Varying a nanobody against a DUF3489 domain protein

The starting design was a nanobody modelled against a DUF3489 domain-containing protein from Rhodobacterales. It sat across a largely helical patch of the target, using a face of its framework as well as its three binding loops, CDR1, CDR2 and CDR3. All structures and binding effects described here were computed, and none was measured in an experiment.

Target sequence: MTTTKKTECNQADAKATKHTSKPKPYKKARLAAMLSRPRGATQSQLEKALGWQPHSVRAAISQLRKGGADVLLDRSGKTPTYRIDAAA

Starting nanobody: EVQLVESGGGLVQPGGSLRLSCAASGFTESIPFYGWFRQAPGQEREFVALIYRRSGATDYEDSAKGRFTISRDNAKNTVYLQMNSLKPEDTGVYFCAAPALDPGSGEVDPYWGQGTQVTVSS

Here is the predicted structure of the unmutated complex.
């Protein structure tokens, strides 16, 4: 039996899929978004938002760097802050 | 605001290939990166790949590494997902996404396209 889907439908949950703690698949995209903010994100902010251990945050940032992302670590303030410049 | 339109989905046999496209329009200059996600019936959307708009830097979900390639053409404001060695578990609706950065808050509520269906079945 063959099922054909030609019509995209408006799924009722257009914006409802974002809100709170997200399943694992969204976390890499959320990491990238938080790093792309003008203020970036601290290690603690990333751990809390993603629900990750410190080593997992560092590993994911390492993977971004391996993929070519220029992830800066600004140590000038009280707490080191990761950031990717929008121009990068 | 940004609008995203996906295309290129279809029915393909296991081992086959498809190339998805995502045309972006609107305020695209401020978008730091684009992403591809997929959603199987009854499942939540899952991350597949992302690409930074200016640098071209990429990241992939583990199951996509080595099989899928994300790329972009900034002159056309278009993002691509080349999918090779497709498997039945790759079946789903594929969505293009771009972050809607809110400078005052830490929340990111992405712009989504309408999705394009990919079916991998013999």
């Amino acid at each position: 039996m063959t099922t054909t889907k030609k019509t995209e439908c408006n799924q009722a949950d257009a914006k409802a899929t974002k809100h709170t703690s997200k399943p694992k698949p969204y976390k890499k995209a959320r990491l990238a978004a938080m790093l792309s903010r003008p203020r970036g994100a601290t290690q603690s902010q990333l751990e809390k938002a993603l629900g990750w251990q410190p080593h997992s945050v560092r590993a994911a940032i390492s993977q971004l760097r391996k993929g070519g992302a220029d992830v800066l670590l600004d140590r000038s303030g009280k707490t080191p802050t990761y950031r990717i410049d929008a121009a990068a | 605001e940004v609008q995203l339109v996906e295309s290129g989905g279809g029915l393909v046999q296991p081992g086959g290939s498809l190339r998805l496209s995502c045309a972006a329009s609107g305020f695209t200059e401020s978008i730091p990166f684009y992403g591809w996600f997929r959603q199987a019936p009854g499942q939540e959307r899952e991350f597949v790949a992302l690409i930074y708009r200016r640098s071209g830097a990429t990241d992939y979900e583990d199951s996509a590494k080595g099989r899928f390639t994300i790329s972009r053409d900034n002159a056309k404001n278009t993002v691509y997902l080349q999918m090779n060695s497709l498997k039945p578990e790759d079946t789903g609706v594929y969505f293009c996404a771009a972050p809607a950065l809110d400078p005052g808050s830490g929340e990111v509520d992405p712009y989504w396209g309408q999705g394009t269906q990919v079916t991998v079945s013999s």

Residues are numbered sequentially along each chain, not by an antibody scheme. The nanobody's framework residues Phe37, Arg45 and Trp112 gathered around target Tyr26, while its Phe47, Asp59 and Tyr60 met target Lys28. CDR1 and CDR3 rested on the target helix carrying Ala32, Ala33 and Ser36, and CDR2 reached the target loop from Gly67 to Ala69. This was the initial working design, meaning the best so far, from which each mutant was made and against which it was judged.

The first mutant changed Thr58 to Val and Val108 to Ser. Thr58 had shared a backbone hydrogen bond with target Gly67, and Val108 had rested against target Ala33. Predicted affinity fell. No reliable pose emerged, so the contacts could not explain the loss or assign it to either change.

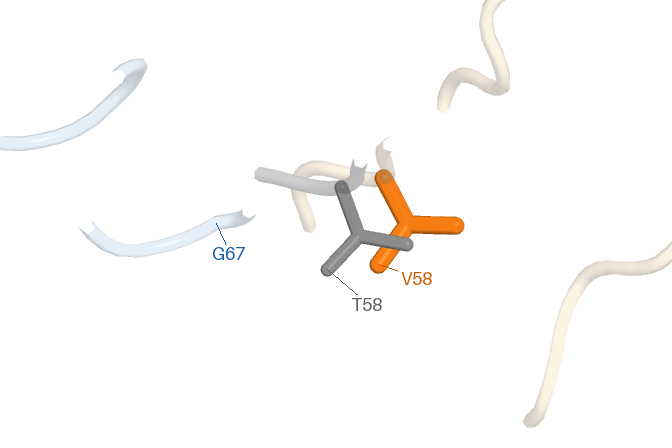
Thr58 to Val beside target Gly67, with the old side chain in gray, the new one in orange and the target in blue. These views use one predicted model apiece and draw its polar contacts as dashes; the text goes by what most predictions agree on, which may be fewer bonds.

In CDR1, Pro32 to Asp was paired with Phe33 to Leu. The proline had leaned on target Ser36, and the phenylalanine had covered target Ala32 and Ala33. The pair lowered predicted affinity and left the binding geometry uncertain. Leucine may have covered the alanines less well than a flat ring, although the new negative charge could also have mattered.

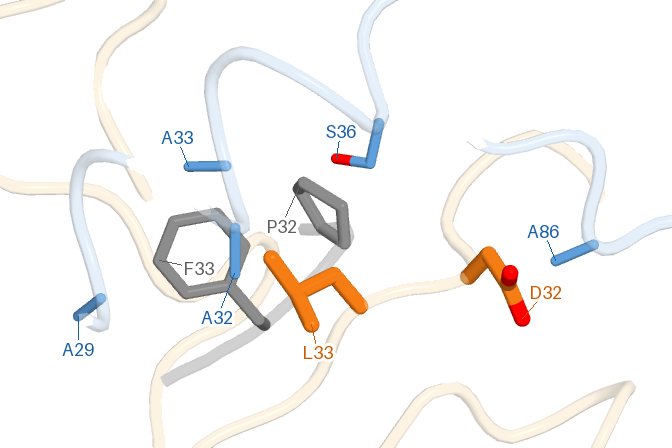
Pro32 to Asp and Phe33 to Leu, with target Ala29, Ala32, Ala33 and Ser36.

Another mutant combined Pro32 to Asn, at the same contact with target Ser36, and Gly106 to Glu, where CDR3 had just grazed target Arg37. Predicted affinity dropped, and the complex could not be placed with confidence. Proline and glycine both influence backbone shape, so either loop may have been disturbed.

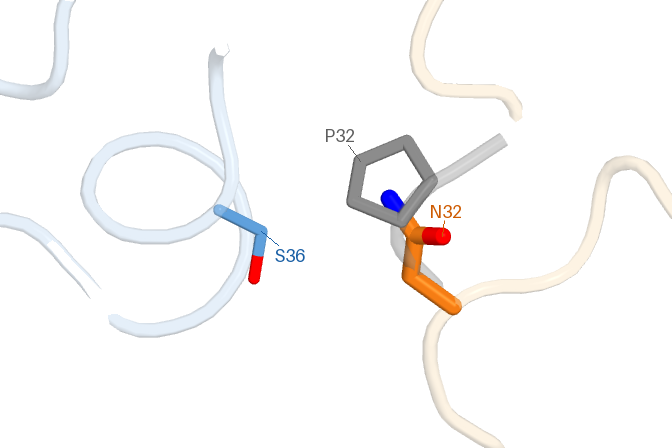
Pro32 to Asn next to target Ser36.

Ala57 to Leu enlarged a CDR2 side chain that had nestled against target Gly68 and Ala69. Predicted affinity fell sharply. There was no dependable pose to inspect, but a position so near the target's backbone probably had too little room for leucine.

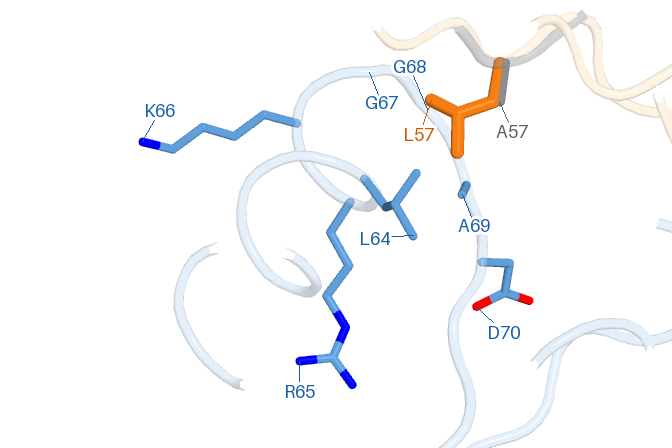
Ala57 to Leu, laid onto the earlier design's pose, with target residues Leu64 through Asp70.

Thr58 to Ser came with Ser105 to Asp. Thr58 had bonded to target Gly67 through its backbone, while Ser105 in CDR3 had lacked a steady partner. Predicted affinity stayed about the same, and the changes were not kept. Ser58 preserved the hydrogen bond, which evidently did not need threonine's methyl group, and Asp105 only brushed target Arg37.

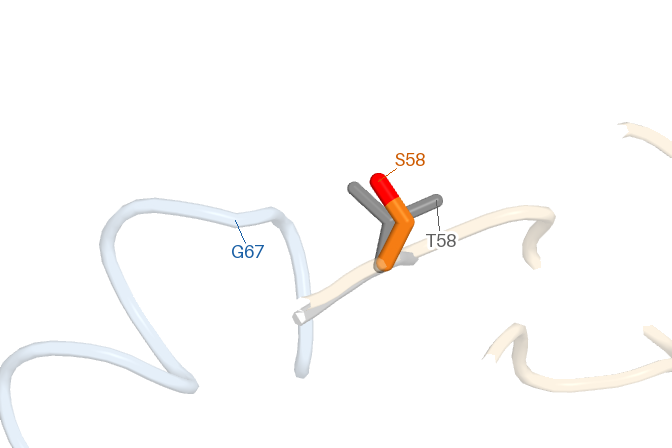
Thr58 to Ser beside target Gly67.

Within CDR2, Arg54 to Tyr was tried alongside Asp59 to Ser. Arg54 had hydrogen-bonded to the backbone of target Ala87. Asp59 had formed a salt bridge with target Lys28 and lain against target Leu64. The result was a large fall in predicted affinity, with no trustworthy pose. Losing those polar contacts was a plausible cause, though the two changes could not be separated.

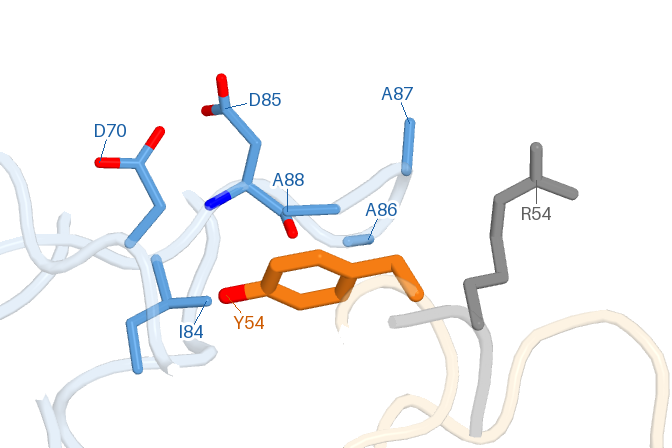
Arg54 to Tyr, laid onto the earlier design's pose, near target Asp70 and Ile84 through Ala88.

Ser55 to Leu altered a CDR2 residue that had made only glancing contact with Ala88 at the end of the target chain. Predicted affinity fell steeply, and the mutant had no well-defined placement. The faint original contact did not explain so large an effect; perhaps the loop needed a small or polar residue to hold its turn.

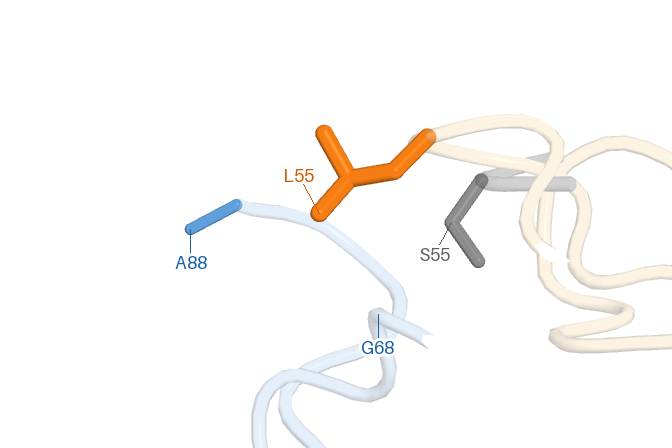
Ser55 to Leu with target Gly68 and Ala88.

Tyr52 to Phe removed the hydroxyl from a CDR2 ring that had rested on target Ile84. Predicted affinity rose substantially, and this mutant became the working design. Phe52 kept that contact and also reached target Ala32, Leu64 and Ala69, while nanobody Arg54 gained a hydrogen bond to the backbone of target Ala86. The ring's neighbours were all nonpolar, so it probably settled among them more easily without a hydroxyl, which is costly to bury unless it finds a partner.

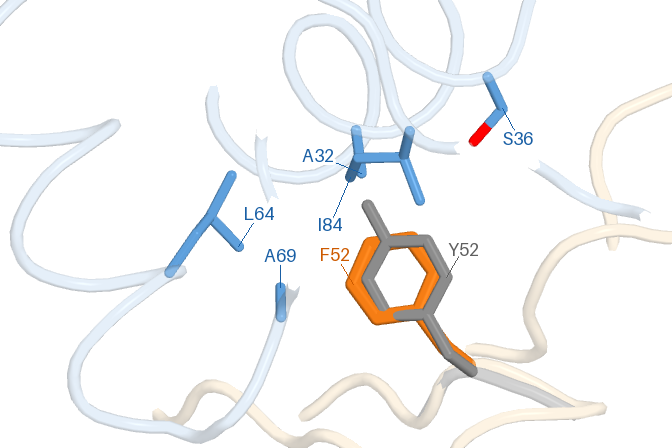
Tyr52 to Phe among target Ala32, Ser36, Leu64, Ala69 and Ile84.

Asp59 to Gln then took the charge off the residue that had paired with target Lys28 and touched target Leu64. Predicted affinity was essentially unchanged, so Asp59 stayed. In a shifted pose, Gln59 lay against target Gln63 and Leu64 and hydrogen-bonded to the Gln63 backbone, and nanobody Arg54 moved its bond from target Ala86 to Ala87. The new contacts apparently made up for the missing salt bridge.

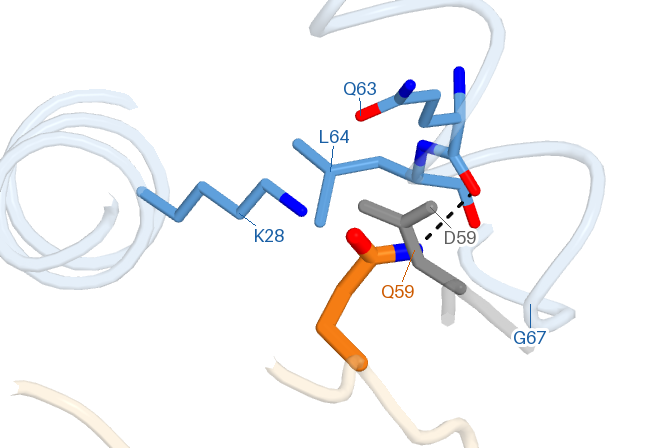
Asp59 to Gln with target Lys28, Gln63, Leu64 and Gly67.

In CDR3, Pro99 to Tyr was combined with Pro103 to Arg. Pro99 had scarcely reached target Ala33, and Pro103 had made no lasting contact. Predicted affinity rose, and both changes were carried forward. Tyr99 settled against target Ala29, nanobody Asp59 added close contact with target Lys28, and Arg103 found no steady partner. The tyrosine's coverage of the helix was the most visible explanation, but replacing either proline could also have reshaped the loop.

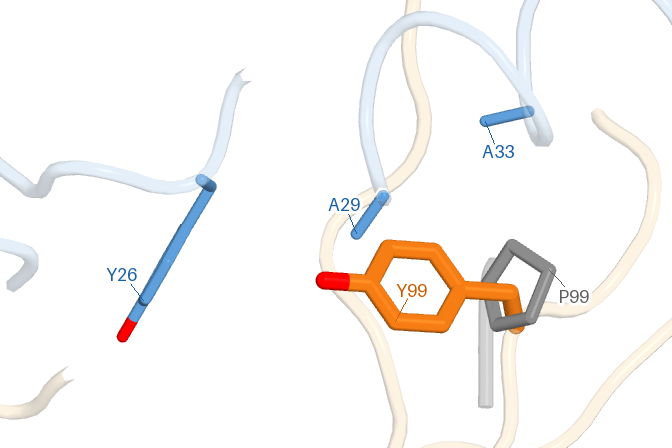
Pro99 to Tyr near target Tyr26, Ala29 and Ala33.

Phe33 to Leu was next paired with Glu107 to Ser. By then Phe33 spanned target Ala29, Ala32 and Ala33, while Glu107 skimmed target Arg30. This mutant's predicted affinity fell. Leu33 no longer reached Ala29, and Ser107 had no stable contact. The pose shifted, bringing nanobody Phe47 onto target Pro25, Val108 onto target Met34 and Arg54 into a salt bridge with target Asp85. These gains seemingly did not offset the losses, which included thinner coverage of the helix.

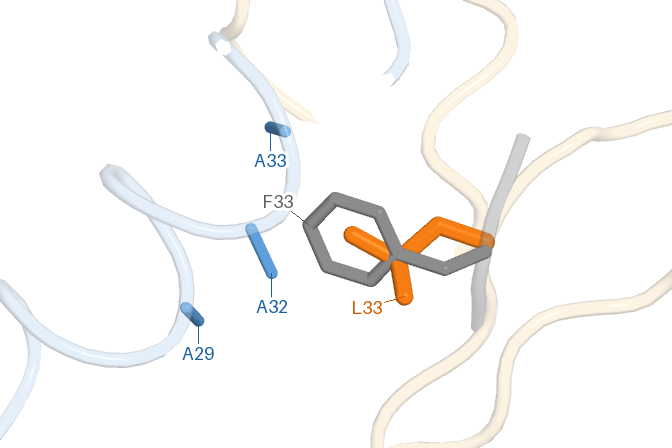
Phe33 to Leu, with the old binder laid onto the new pose, beside target Ala29, Ala32 and Ala33.

Phe33 to Ser replaced the same ring over the target's alanines, and Ser105 to Tyr put a ring at a position with no regular contact. Predicted affinity dropped a long way. No convincing pose was found, but a small polar serine would be expected to leave the alanine patch poorly covered. A cost from Tyr105 could not be excluded.

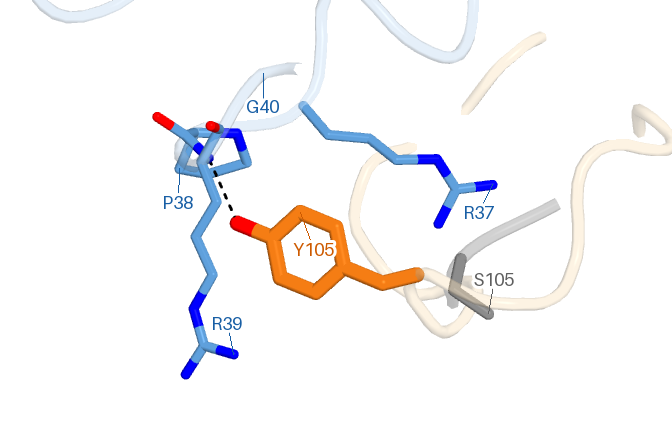
Ser105 to Tyr near target Arg37, Pro38, Arg39 and Gly40.

Pro32 to Lys and Pro110 to Glu introduced charges into CDR1 and CDR3. Pro32 had sat against target Ser36, whereas Pro110 had not engaged the target consistently. A rise in predicted affinity followed, and both changes joined the working design. Lys32 still touched Ser36, and Glu110 lightly met target Tyr26. These contacts did little to explain the gain, which may have come from loop shape or longer-range electrostatics.

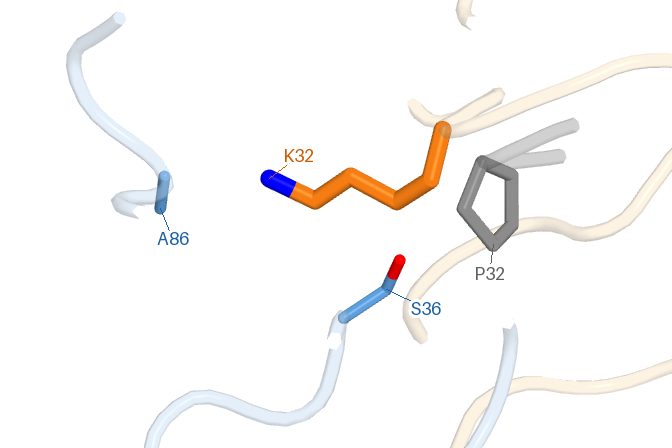
Pro32 to Lys with target Ser36 and Ala86.

Phe52 to Val was made together with Val108 to Thr. In the working design, Phe52 lay among target Ala32, Ala69 and Ile84, and Val108 against target Ala33, Ser36 and Arg37. Predicted affinity fell heavily, and the pose was unresolved. Valine was probably too short to fill the ring's place, and threonine added a hydroxyl at a close-fitting position; either could have contributed.

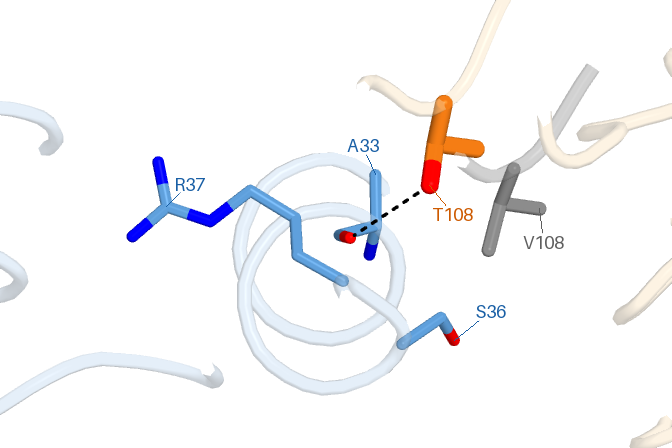
Val108 to Thr beside target Ala33, Ser36 and Arg37.

Ala57 to Ser was coupled with Glu107 to Gly. Ala57 had fitted against target Gly68 and Ala69, and Glu107 by this stage formed a salt bridge with target Arg39. Together the changes lowered predicted affinity. Ser57 kept alanine's contacts and hydrogen-bonded to the backbone of both residues, but Gly107 lost the salt bridge, and neighbouring Gly106 lost its backbone hydrogen bond to Arg39. The looser hold on Arg39 likely outweighed anything the serine offered.

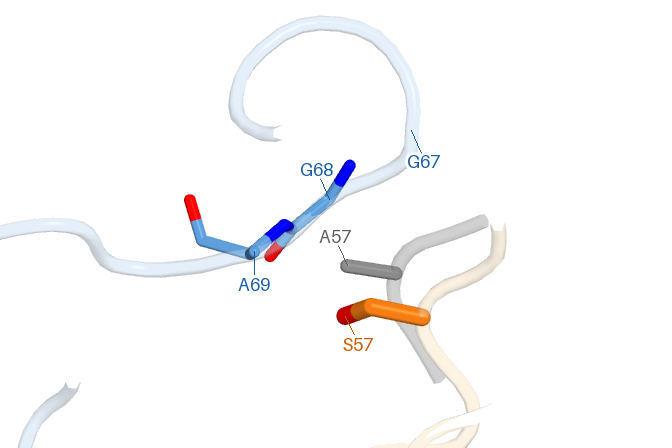
Ala57 to Ser with target Gly67, Gly68 and Ala69.

Ser105 to Thr added a methyl group to a residue that now sat at the fringe of target Arg39. Predicted affinity held level, and Ser105 was retained. Threonine made the same marginal contact, suggesting that the methyl had little to press against.

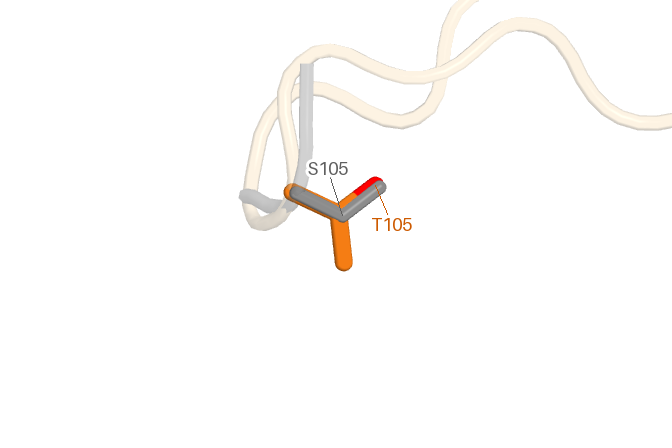
Ser105 to Thr, with the old binder laid onto the new pose and no target residue near enough to be drawn.

Ala57 to Tyr and Thr58 to Asp altered the stretch of CDR2 that had rested on target Gly68 and Ala69 and bonded to target Gly67. The fall in predicted affinity was large. Tyr57 spread over target Leu64 and Gly67 through Ala69, but Asp58 lost the backbone bond. Nanobody Asp59 also parted from target Leu64, Phe37 from target Ala29 and Trp112 from target Tyr26. The bulky ring may have propped the interface open, in keeping with the earlier leucine result, though Asp58 could have shared the blame.

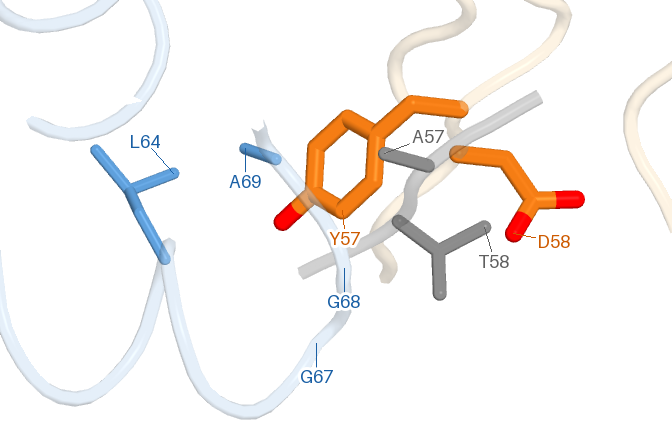
Ala57 to Tyr and Thr58 to Asp, with target Leu64, Gly67, Gly68 and Ala69.

In CDR3, Gly106 to Gln accompanied Glu110 to Tyr. The Gly106 backbone had hydrogen-bonded to target Arg39, and Glu110 had grazed target Tyr26. Predicted affinity hardly moved, and neither change was adopted. Gln106 gave up the bond for faint contact with target Arg37 and Pro38, while Tyr110 just reached target Thr17. Either these peripheral contacts mattered little or their effects cancelled.

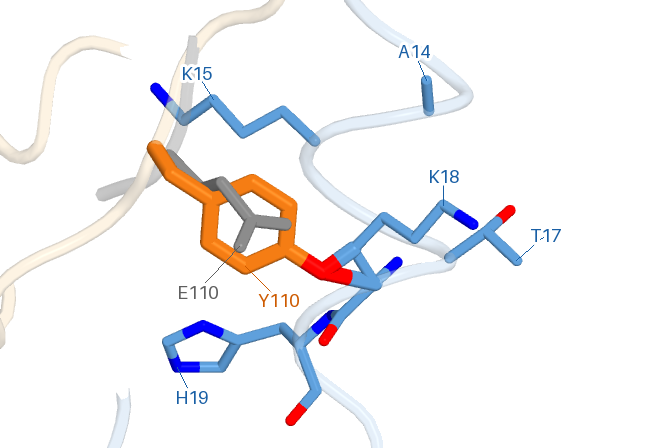
Glu110 to Tyr, with the old binder laid onto the new pose, near target Ala14, Lys15, Thr17, Lys18 and His19.

Phe33 to Leu was also combined with Leu50 to Phe. Phe33 had covered target Ala29, Ala32 and Ala33, while Leu50 in CDR2 had only brushed target Lys28, Ala29 and Ala32. Predicted affinity fell sharply. Phe50 pressed against those same neighbours and target Leu64, nanobody Tyr99 reached target Ala33, and Glu110 formed a salt bridge with target Arg30. However, Leu33 and Phe37 were out of contact with target Ala29, and Asp59 lost its close fit against target Lys28 and Leu64. The new ring may have crowded its neighbours without replacing what Phe33 had supplied.

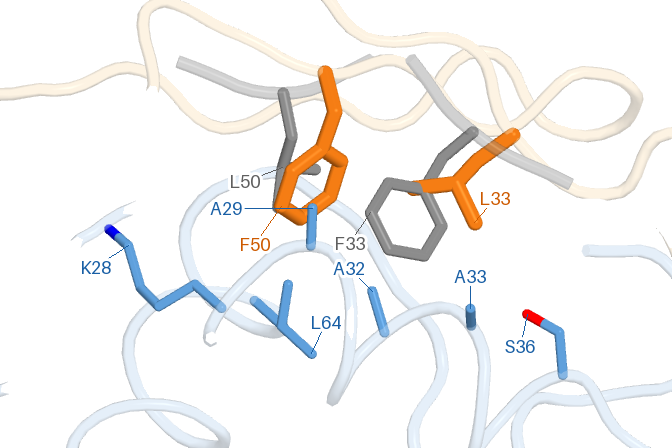
Phe33 to Leu and Leu50 to Phe, with target Lys28, Ala29, Ala32, Ala33, Ser36 and Leu64.

The best design of the series carried Pro32 to Lys, Tyr52 to Phe, Pro99 to Tyr, Pro103 to Arg and Pro110 to Glu. Its predicted affinity was far above that of the start, and its interface was modelled with confidence.

Final nanobody: EVQLVESGGGLVQPGGSLRLSCAASGFTESIKFYGWFRQAPGQEREFVALIFRRSGATDYEDSAKGRFTISRDNAKNTVYLQMNSLKPEDTGVYFCAAYALDRGSGEVDEYWGQGTQVTVSS

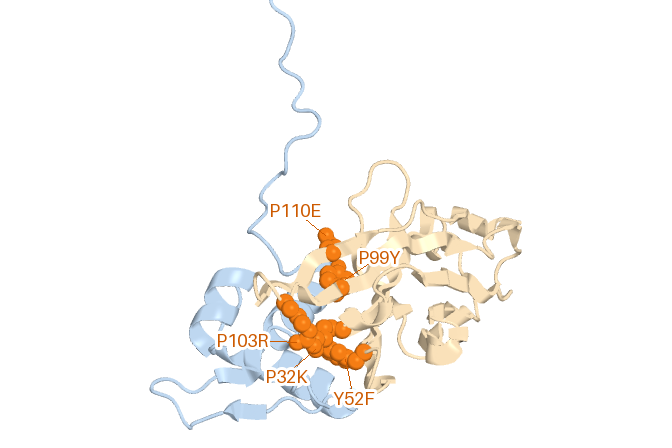
The whole final complex, with the target in pale blue, the binder in pale orange and the side chains that differ from the start as orange spheres.

Against this target, the predictions favored nonpolar rings over the alanine-rich helix and the hydrophobic patch beside it. The clearest case was nanobody Phe52, preferred to tyrosine among target Ala32, Ala69 and Ile84. Phe33 covered target Ala29, Ala32 and Ala33, and every mutant that replaced it fared worse, although each carried a second change. Tyr99 and Val108 extended the coverage of the helix, while framework Phe37 and Trp112 held target Tyr26.

Around that core, the favored design kept a small Ala57 against target Gly68 and Ala69 and a backbone bond from position 58 to target Gly67. Its acidic Asp59 and Glu107 faced target Lys28 and Arg39, though glutamine served about as well at 59. Position 105 tolerated modest polar changes, and the proline replacements were supported only as pairs, Tyr99 with Arg103 and Lys32 with Glu110.

The predictions argued against bulk at position 57 and leucine at 55, and, less directly, against smaller side chains at 33 or 52, a polar one at 108 or a ring at 50. New contacts tended not to pay when they came at the expense of the existing fit.